Interviewer: The target is the antitoxin HicB from Arsenophonus nasoniae: MFYPAKFTQEDNGYTVSFRDIKDAITCGSSFDEAMSMAEDIILCWIDVYFEKNEFVPMPSDSLYDYEHWVFLPDSIFAKVLLHNEMLKAKISKAELARLMGTNSPEIQRILSARHKTKIDTISKALSKLGKHLTLSLA

The starting binder is a nanobody: EVQLVESGGGLVQAGGSLRLSCVASGIINSKSLIAWYRQPPGNERDWVATISSRFVLYADSVKGRFTVSRDNAKNTLYLQMNSLEPEDTATYYCWDQNRGIWGQGTLVTVSS

This is the structural model for those sequences.
């Protein structure tokens, strides 16, 4: 999955901003470093939204001229979908733990951008909310 | 374990000045990207300023009024806030992107 980001060229590198995550601001001394910092800052802000129980903004589906795609791992995007569905359904982490037959520490790991979780585990959690992941190629 | 601690917040009259500090409890790499954010009461956390080894960036709403500086000997980041307005009322946080850590915040109240 990808978020569009504005890369502004400066004398000493690039600055990066996101129109979908307005407060995610970072920079790098080269395009490659700035891209790496951009990929990292998305994960940081996903965890902020998770901690605050706020909806994670969905990425826009097109670029402006000065934008580049910034990659988000599909398993992390699946966590975003799960989190946003839990908010819509007003399902607590404790309730999800019961539905899945697991404990609260496991649910905390599932709902963290810093922990690896198999996409099948996230898909199972979504099925407990009556939702199903579908995959397509662009 | 590294922690960030903000200080220097308080009550100030509009037009006044305040200096915030952000101190790391461990060694902060001088190449770290450190940022100031603020959260107005009942609102989302807004970006204020960023400092790295090569850049100092400011949000348009604070440009010309706020200045970020770094004292590497004291492992401290400063935010000098001048010409304060009631809209600057918020809890101010520092954030280290490289470590992924936030400070606890310091409250700034600007009275009209």
């Amino acid at each position: 999955m990808f978020y569009p980001a504005k890369f502004t060229q400066e004398d000493n590198g690039y600055t990066v901003s996101f129109r979908d995550i307005k407060d995610a601001i970072t920079c790098g001394s080269s395009f490659d470093e700035a891209m790496s910092m951009a990929e990292d800052i998305i994960l940081c802000w996903i965890d902020v939204y998770f901690e605050k129980n706020e909806f994670v903004p969905m990425p826009s589906d097109s670029l402006y001229d000065y934008e580049h795609w910034v990659f988000l791992p599909d398993s992390i995007f699946a966590k975003v979908l799960l989190h946003n569905e839990m908010l819509k359904a007003k399902i607590s982490k404790a309730e999800l733990a019961r539905l899945m037959g697991t404990n609260s520490p496991e649910i905390q790991r599932i709902l963290s951008a810093r922990h690896k979780t198999k996409i099948d585990t996230i898909s199972k959690a979504l099925s407990k909310l009556g939702k199903h992941l579908t995959l397509s190629l662009a | 374990e590294v922690q960030l601690v903000e200080s220097g917040g308080g009550l100030v009259q509009a037009g006044g000045s305040l200096r915030l500090s952000c101190v790391a409890s461990g060694i902060i790499n001088s190449k770290s990207l450190i940022a100031w954010y603020r959260q107005p009461p009942g609102n989302e956390r807004d970006w204020v300023a960023t400092i790295s080894s090569r850049f100092v960036l400011y949000a348009d709403s604070v440009k010309g009024r706020f200045t970020v500086s770094r004292d590497n000997a004291k492992n401290t980041l400063y935010l000098q806030m001048n010409s304060l307005e009631p809209e600057d009322t918020a809890t101010y946080y520092c954030w280290d992107q490289n470590r992924g850590i936030w400070g606890q915040g310091t409250l700034v109240t600007v009275s009209s």

Numbering each chain sequentially, where do they meet?

Designer: The binder's CDR2 loop lies against target strands and a turn, around Glu10, Asn12, Thr15 and Cys27. CDR3 meets a helical patch bearing Asp40, Ile41 and Cys44, while the framework reaches target Lys22, Asp23 and Trp45. Every structure and outcome here is computed rather than measured.

Interviewer: Take p.Phe55Tyr in CDR2, where phenylalanine rests against target Glu10, Asn12, Gly13, Tyr14, Thr15 and Cys27. Is it predicted to undermine what the starting design does well?

Designer: Yes, it undermines it, so Phe55 stays. Tyrosine hydrogen-bonds to the target backbone at Asn12 and Gly13 but leaves Tyr14 and Thr15. Accommodating its hydroxyl may cost more than those bonds return.

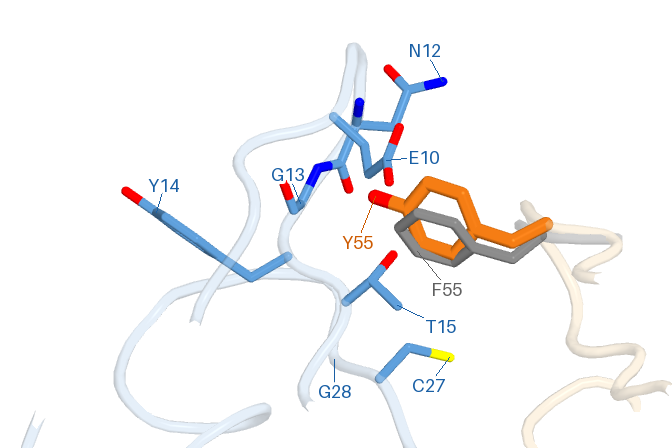
The p.Phe55Tyr swap, with the old side chain gray, the new one orange, and target residues including Asn12, Gly13 and Thr15 blue. The close-ups each come from a single predicted structure, whose polar contacts are dashed; a bond that most other predictions lack is treated as absent in the text.

Interviewer: Binder Leu57 touches target Thr15. True or false: p.Leu57Arg would boost predicted affinity.

Designer: False; predicted affinity goes down. Arginine forms a salt bridge with target Glu10 and hydrogen bonds with Asn12 and Thr15, but binder Phe55 loses contact with Glu10 and Gly13. The long side chain seems to disturb its neighbour's packing.

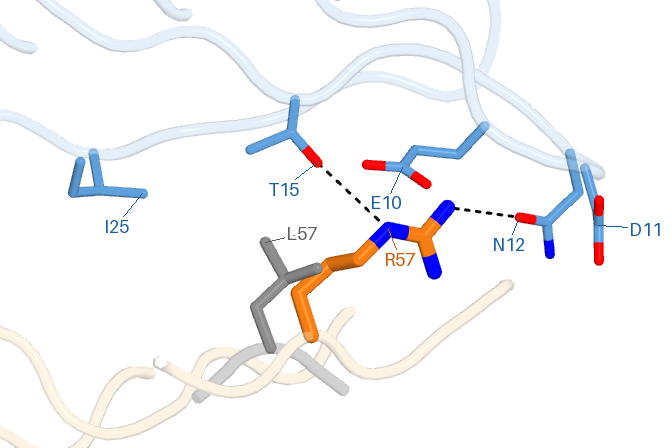
The p.Leu57Arg swap beside target Glu10, Asn12 and Thr15.

Interviewer: Would p.Phe55Ser, removing the ring that covers the target's Asn12 turn, be a predicted gain or loss for binding?

Designer: A large loss. The candidate cannot be placed reliably on the target, probably because small, polar serine replaces so little of the ring's surface.

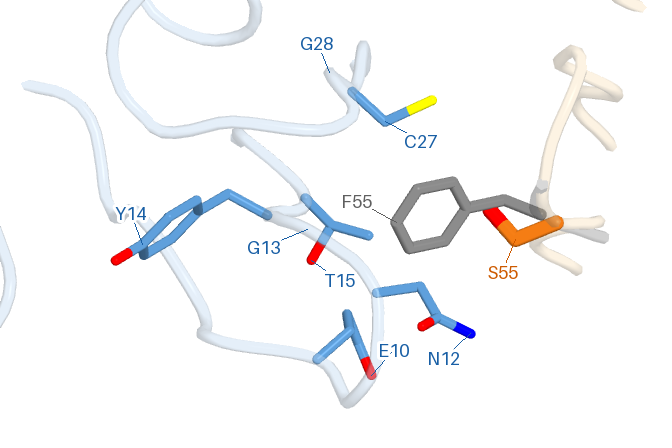
The p.Phe55Ser swap with target Glu10, Asn12 and Cys27.

Interviewer: In CDR2, Arg54 touches target Asn12 and Ser29, and its backbone hydrogen-bonds to Asn12. Would p.Arg54Tyr tighten or loosen the modelled grip?

Designer: Tighten it, making this candidate the current lead. Tyrosine simply rests against target Ser29, so the contacts do not explain the gain.

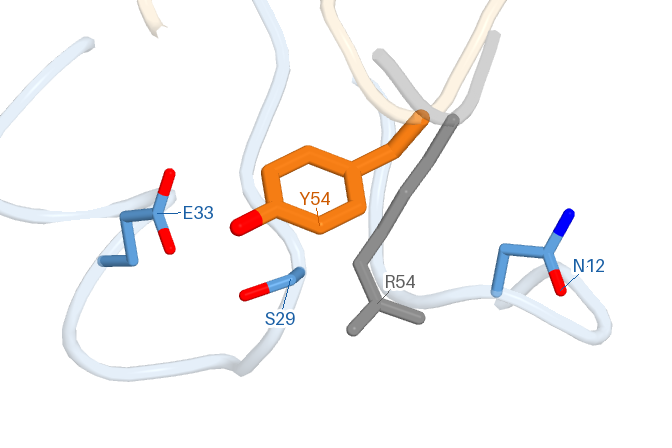
The p.Arg54Tyr swap near target Asn12, Ser29 and Glu33.

Interviewer: Beside Tyr54, binder Phe55 still covers the target turn, Thr15 and Cys27. Is p.Phe55Tyr predicted to bind more strongly in this setting?

Designer: No, it appears to bind much more weakly. It hydrogen-bonds to the target backbone at Asn12, Gly13 and Tyr14, yet again loses Thr15. That suggests nonpolar packing matters more here than added hydrogen bonds.

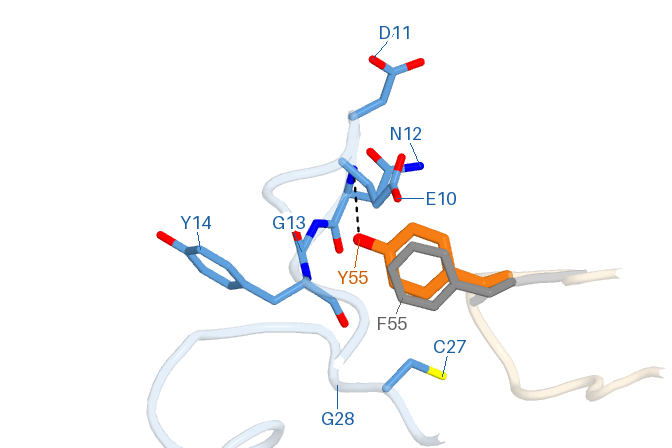
The p.Phe55Tyr swap beside target Asn12, Gly13 and Tyr14.

Interviewer: In CDR3, Gln97 hydrogen-bonds to target Thr26, Asp40 and the Met37 backbone, and touches Met37 and Ile41. Does p.Gln97Lys undermine the current lead's predicted binding?

Designer: Yes, severely, and no dependable bound arrangement emerges. Lysine complements the charge of target Asp40, but in this setting it may be unable to replace the amide's hydrogen bonds.

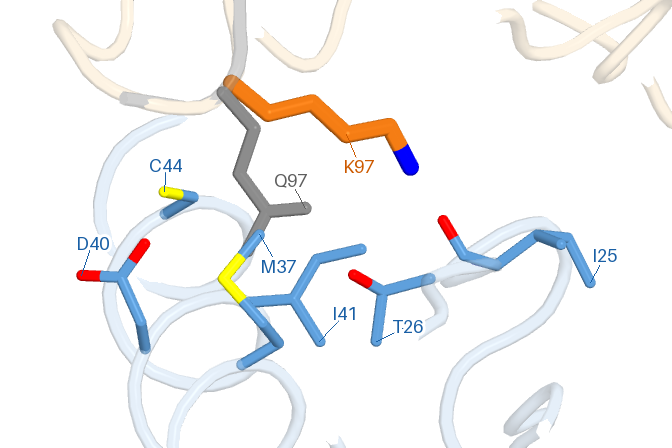
The p.Gln97Lys variant overlaid on the earlier pose, near target Thr26, Met37 and Asp40.

Interviewer: Consider p.Phe55Thr, p.Leu57Asn and p.Gln97Tyr together, at positions touching target Asn12, Thr15 and Asp40, respectively. True or false: they would boost computed affinity.

Designer: False; computed affinity falls sharply, and the binder's placement is uncertain. Losing nonpolar CDR2 surface while disrupting CDR3 hydrogen bonds could explain it, though no single swap can be blamed.

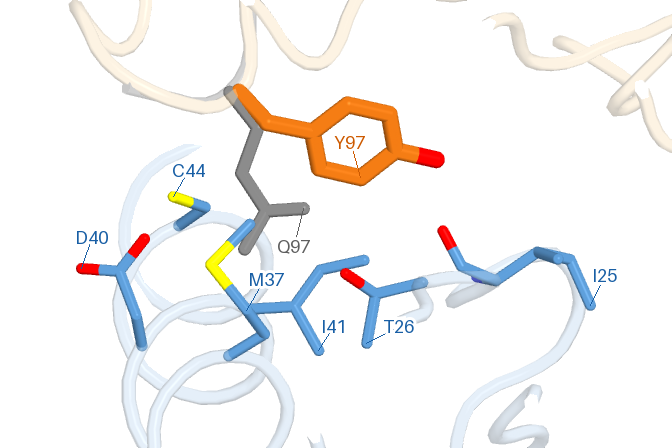
The p.Gln97Tyr swap overlaid on the earlier pose, near target Thr26, Asp40 and Ile41.

Interviewer: Would p.Phe55Met, replacing the ring against target Glu10, Asn12, Gly13, Thr15 and Cys27, be a gain or a loss?

Designer: A predicted gain, and Met55 joins Tyr54 in the current lead. Methionine keeps those contacts except Thr15, so losing that one cannot alone explain tyrosine's results. A flexible, nonpolar chain may fit the turn better than a rigid ring.

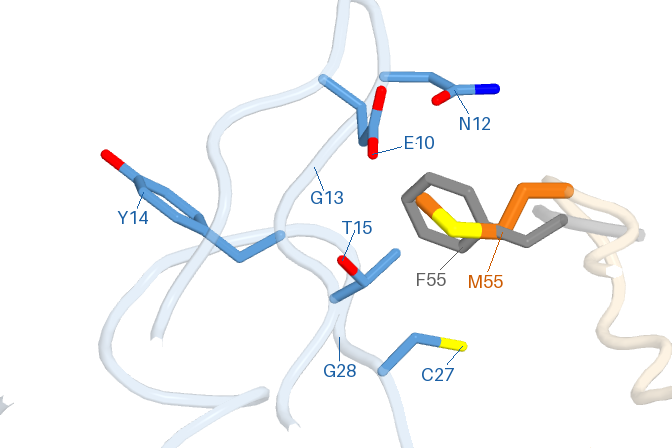
The p.Phe55Met swap among target Glu10, Asn12, Gly13 and Cys27.

Interviewer: Binder Leu57 still leans on target Thr15. Would p.Leu57His tighten or loosen the predicted grip?

Designer: Loosen it. Histidine also touches Thr15, and binder Leu33 gains target Cys27, so the contacts offer no clear cause. The more polar ring may be costlier to bury.

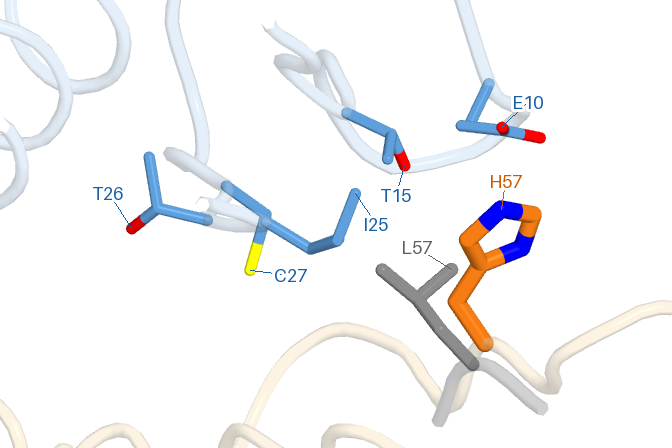
The p.Leu57His swap near target Thr15 and Cys27.

Interviewer: Now combine p.Tyr54Gly, p.Gln97Lys and p.Gly100Gln. In the current lead, Tyr54 lies along target Cys27 to Ser29 and hydrogen-bonds there and to Asn12 and Glu33. Binder Gln97 bonds to Thr26, Met37 and Asp40, while Gly100 in CDR3 has no lasting partner. Is this candidate predicted to bind more strongly?

Designer: Yes, it appears to, and all three swaps enter the current lead. Gly54 only grazes target Asn12, Lys97 forms a salt bridge with Asp40 and lies against Ile41 and Cys44, and Gln100 meets Cys44. Framework Arg45 gains target Trp45 and salt bridges to Asp23 and Glu54. Binder Asp46 loses both its bridge to target Lys22 and its proximity to like-charged Asp23, and binder Leu33 leaves Met37.

Since lysine alone does so poorly in an earlier lead, the surrounding changes may let the binder settle differently. No swap earns individual credit.

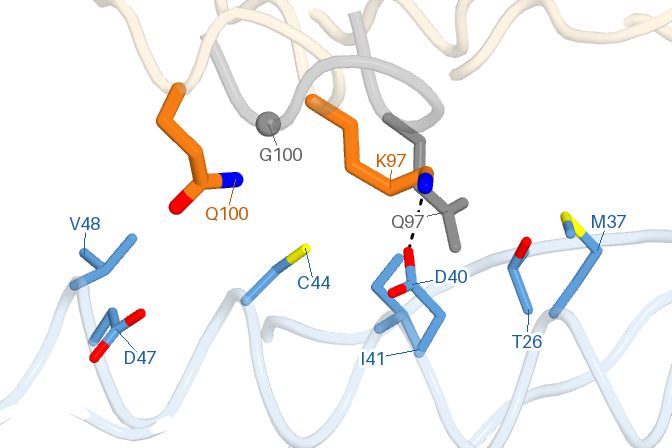
The p.Gln97Lys and p.Gly100Gln swaps beside target Asp40, Ile41 and Cys44.

Interviewer: Does p.Gln100Asp, changing that glutamine against target Cys44, undermine what the current lead does well?

Designer: Yes, predicted binding suffers greatly. Aspartate leaves Cys44 for target Val48 and a salt bridge with Lys52. Its charge may be unwelcome on a helix that also carries Asp40 and Asp47.

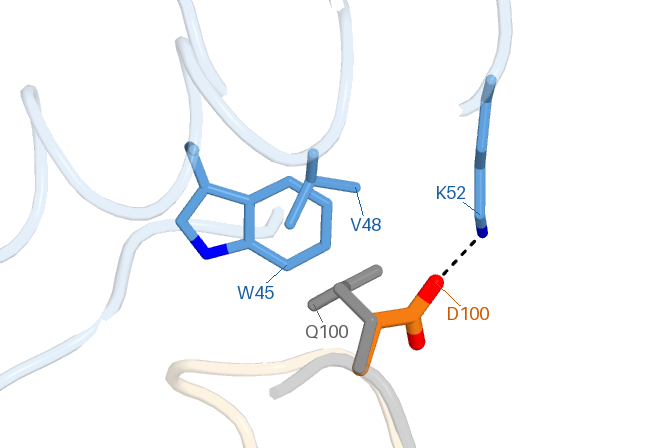
The p.Gln100Asp swap near target Trp45, Val48 and Lys52, with the old binder overlaid on the new pose.

Interviewer: In CDR1, Leu33 touches target Thr26. Binder Met55 touches Glu10, Asn12 and Cys27, and Leu57 touches Thr15 and Cys27. True or false: p.Leu33Phe, p.Met55Leu and p.Leu57Ser together would boost expected affinity.

Designer: False; it stays about level, and the current lead stands. Phe33 adds target Met37 and Ile41, Leu55 meets Asn12, Cys27 and Gly28, and Ser57 hydrogen-bonds to Thr15. Extra packing in CDR1 may offset some lost in CDR2.

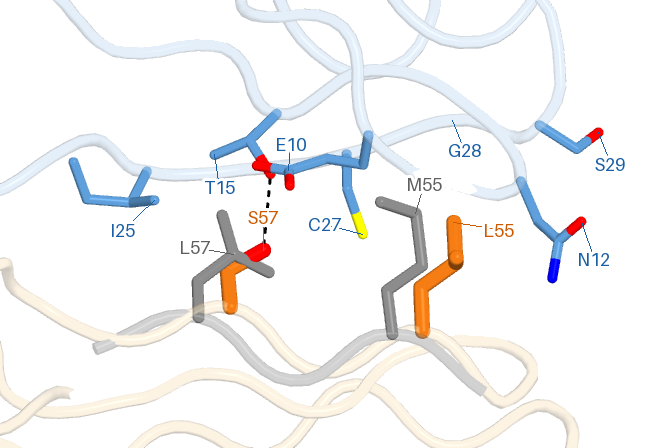
The p.Met55Leu and p.Leu57Ser swaps near target Asn12, Thr15 and Cys27.

Interviewer: In CDR2, Ser52 just brushes target Cys27 and Met55 covers the Asn12 turn, while binder Gln100 meets Cys44. Would p.Ser52Ile, p.Met55Asn and p.Gln100Tyr together be a gain or a loss?

Designer: A large predicted loss. Ile52 rests on target Cys27 and Tyr100 on Cys44, but Asn55 offers only a hydrogen bond to Asn12. Losing methionine's packing plausibly contributes, though the effects are entangled.

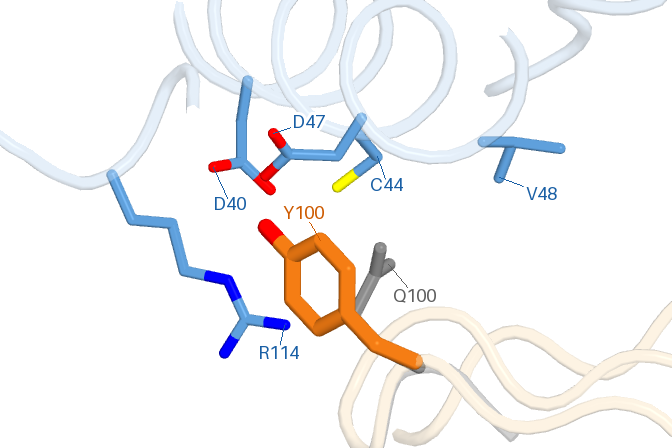
The p.Gln100Tyr swap with target Cys44, Asp47 and Val48.

Interviewer: Would p.Gln100Tyr alone, replacing the glutamine on target Cys44, tighten or loosen the modelled grip?

Designer: Loosen it, though less than the triple swap. Here tyrosine leaves Cys44 to lie against target Arg114 and hydrogen-bond with it. The ring may fit the helix surface less comfortably than glutamine.

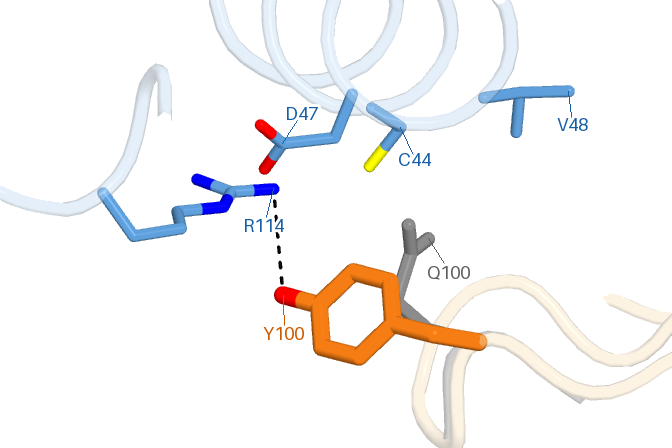
The p.Gln100Tyr swap near target Cys44 and Arg114.

Interviewer: Binder Leu57 contacts target Thr15 and Cys27. In CDR3, Trp95 spans target Cys44, Trp45 and Val48, and Lys97 pairs with Asp40. Is a candidate with p.Leu57Ser, p.Trp95Phe and p.Lys97Met predicted to bind more strongly?

Designer: No, it appears to bind far more weakly. Ser57 keeps its position's partners, but Phe95 retains only target Cys44, and Met97 only Ile41. The salt bridge to Asp40 disappears, as does binder Arg45's bridge to Glu54. Reduced helix coverage and lost charge pairing probably both matter.

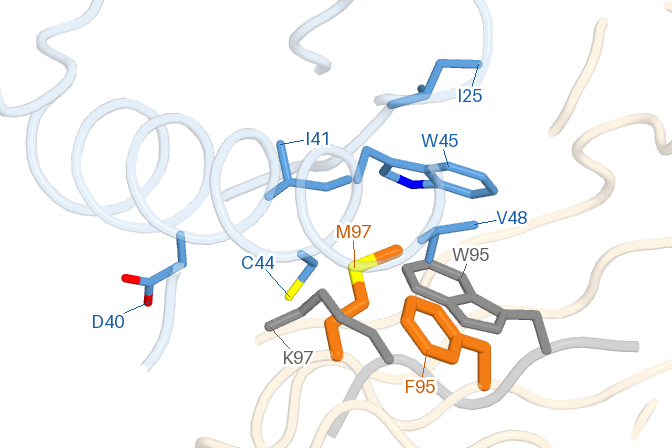
The p.Lys97Met and p.Trp95Phe swaps beside target Asp40, Ile41, Cys44 and Trp45.

Interviewer: Binder Ser52 makes only glancing contact with target Cys27. Does p.Ser52Pro undermine the current lead's predicted binding?

Designer: Yes, heavily. Proline finds no consistent partner. Binder Met55 gains target Gly13, but Leu33 loses Thr26 and Leu57 loses Cys27. Proline restricts the backbone and removes its amide hydrogen, so it may reshape CDR2.

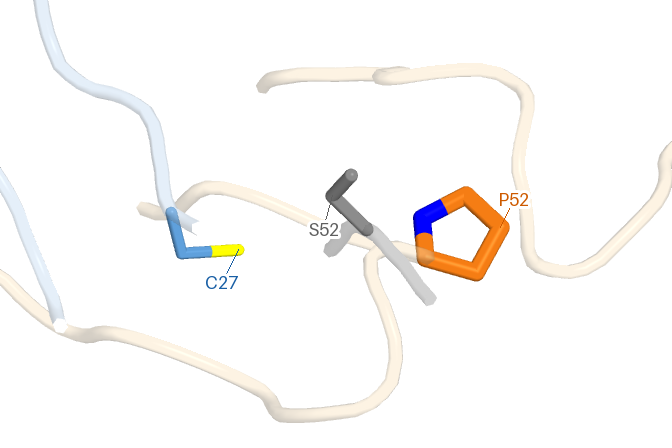
The p.Ser52Pro swap beside target Cys27.

Interviewer: Which design comes out best overall?

Designer: The one carrying p.Arg54Gly, p.Phe55Met, p.Gln97Lys and p.Gly100Gln relative to the start. Its interface is confidently modelled, and it is predicted to bind far better than the starting nanobody.

Its sequence is: EVQLVESGGGLVQAGGSLRLSCVASGIINSKSLIAWYRQPPGNERDWVATISSGMVLYADSVKGRFTVSRDNAKNTLYLQMNSLEPEDTATYYCWDKNRQIWGQGTLVTVSS

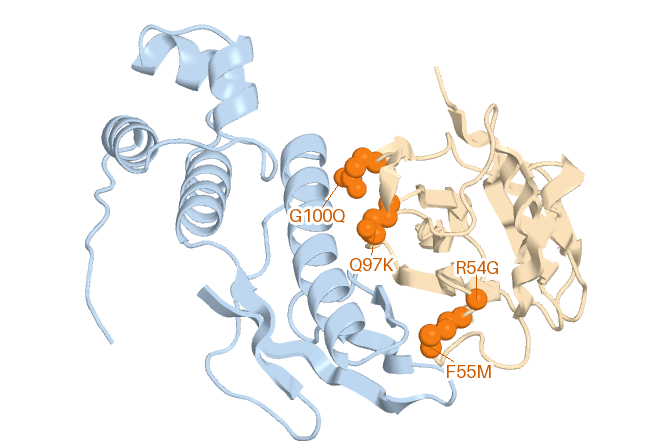
The whole final complex, with the target pale blue, the binder pale orange, and side chains that differ from the start as orange spheres.

Interviewer: What does this target want from a binder?

Designer: Against the target's strands and turn, the predictions favor nonpolar side chains: flexible methionine at binder position 55 and leucine at 57. Position 54 can do without a side chain in the final combination.

Along the target helix, they favor the binder's broad Trp95 and framework Trp102 over Trp45 and Val48, with neutral Gln100 against Cys44. Positive charges meet the target's acids, binder Lys97 pairing with Asp40 and Arg45 with Asp23 and Glu54, although that lysine succeeds only alongside other swaps. Binder Leu33, Tyr37 and Trp47 complete the surface at target Thr26, Asp23 and Ile25, respectively.

The predictions disfavor tyrosine or small polar residues at binder position 55, arginine or histidine at 57, aspartate or tyrosine at 100, and proline at 52. An added hydrogen bond or salt bridge often fails to pay here when it displaces existing packing.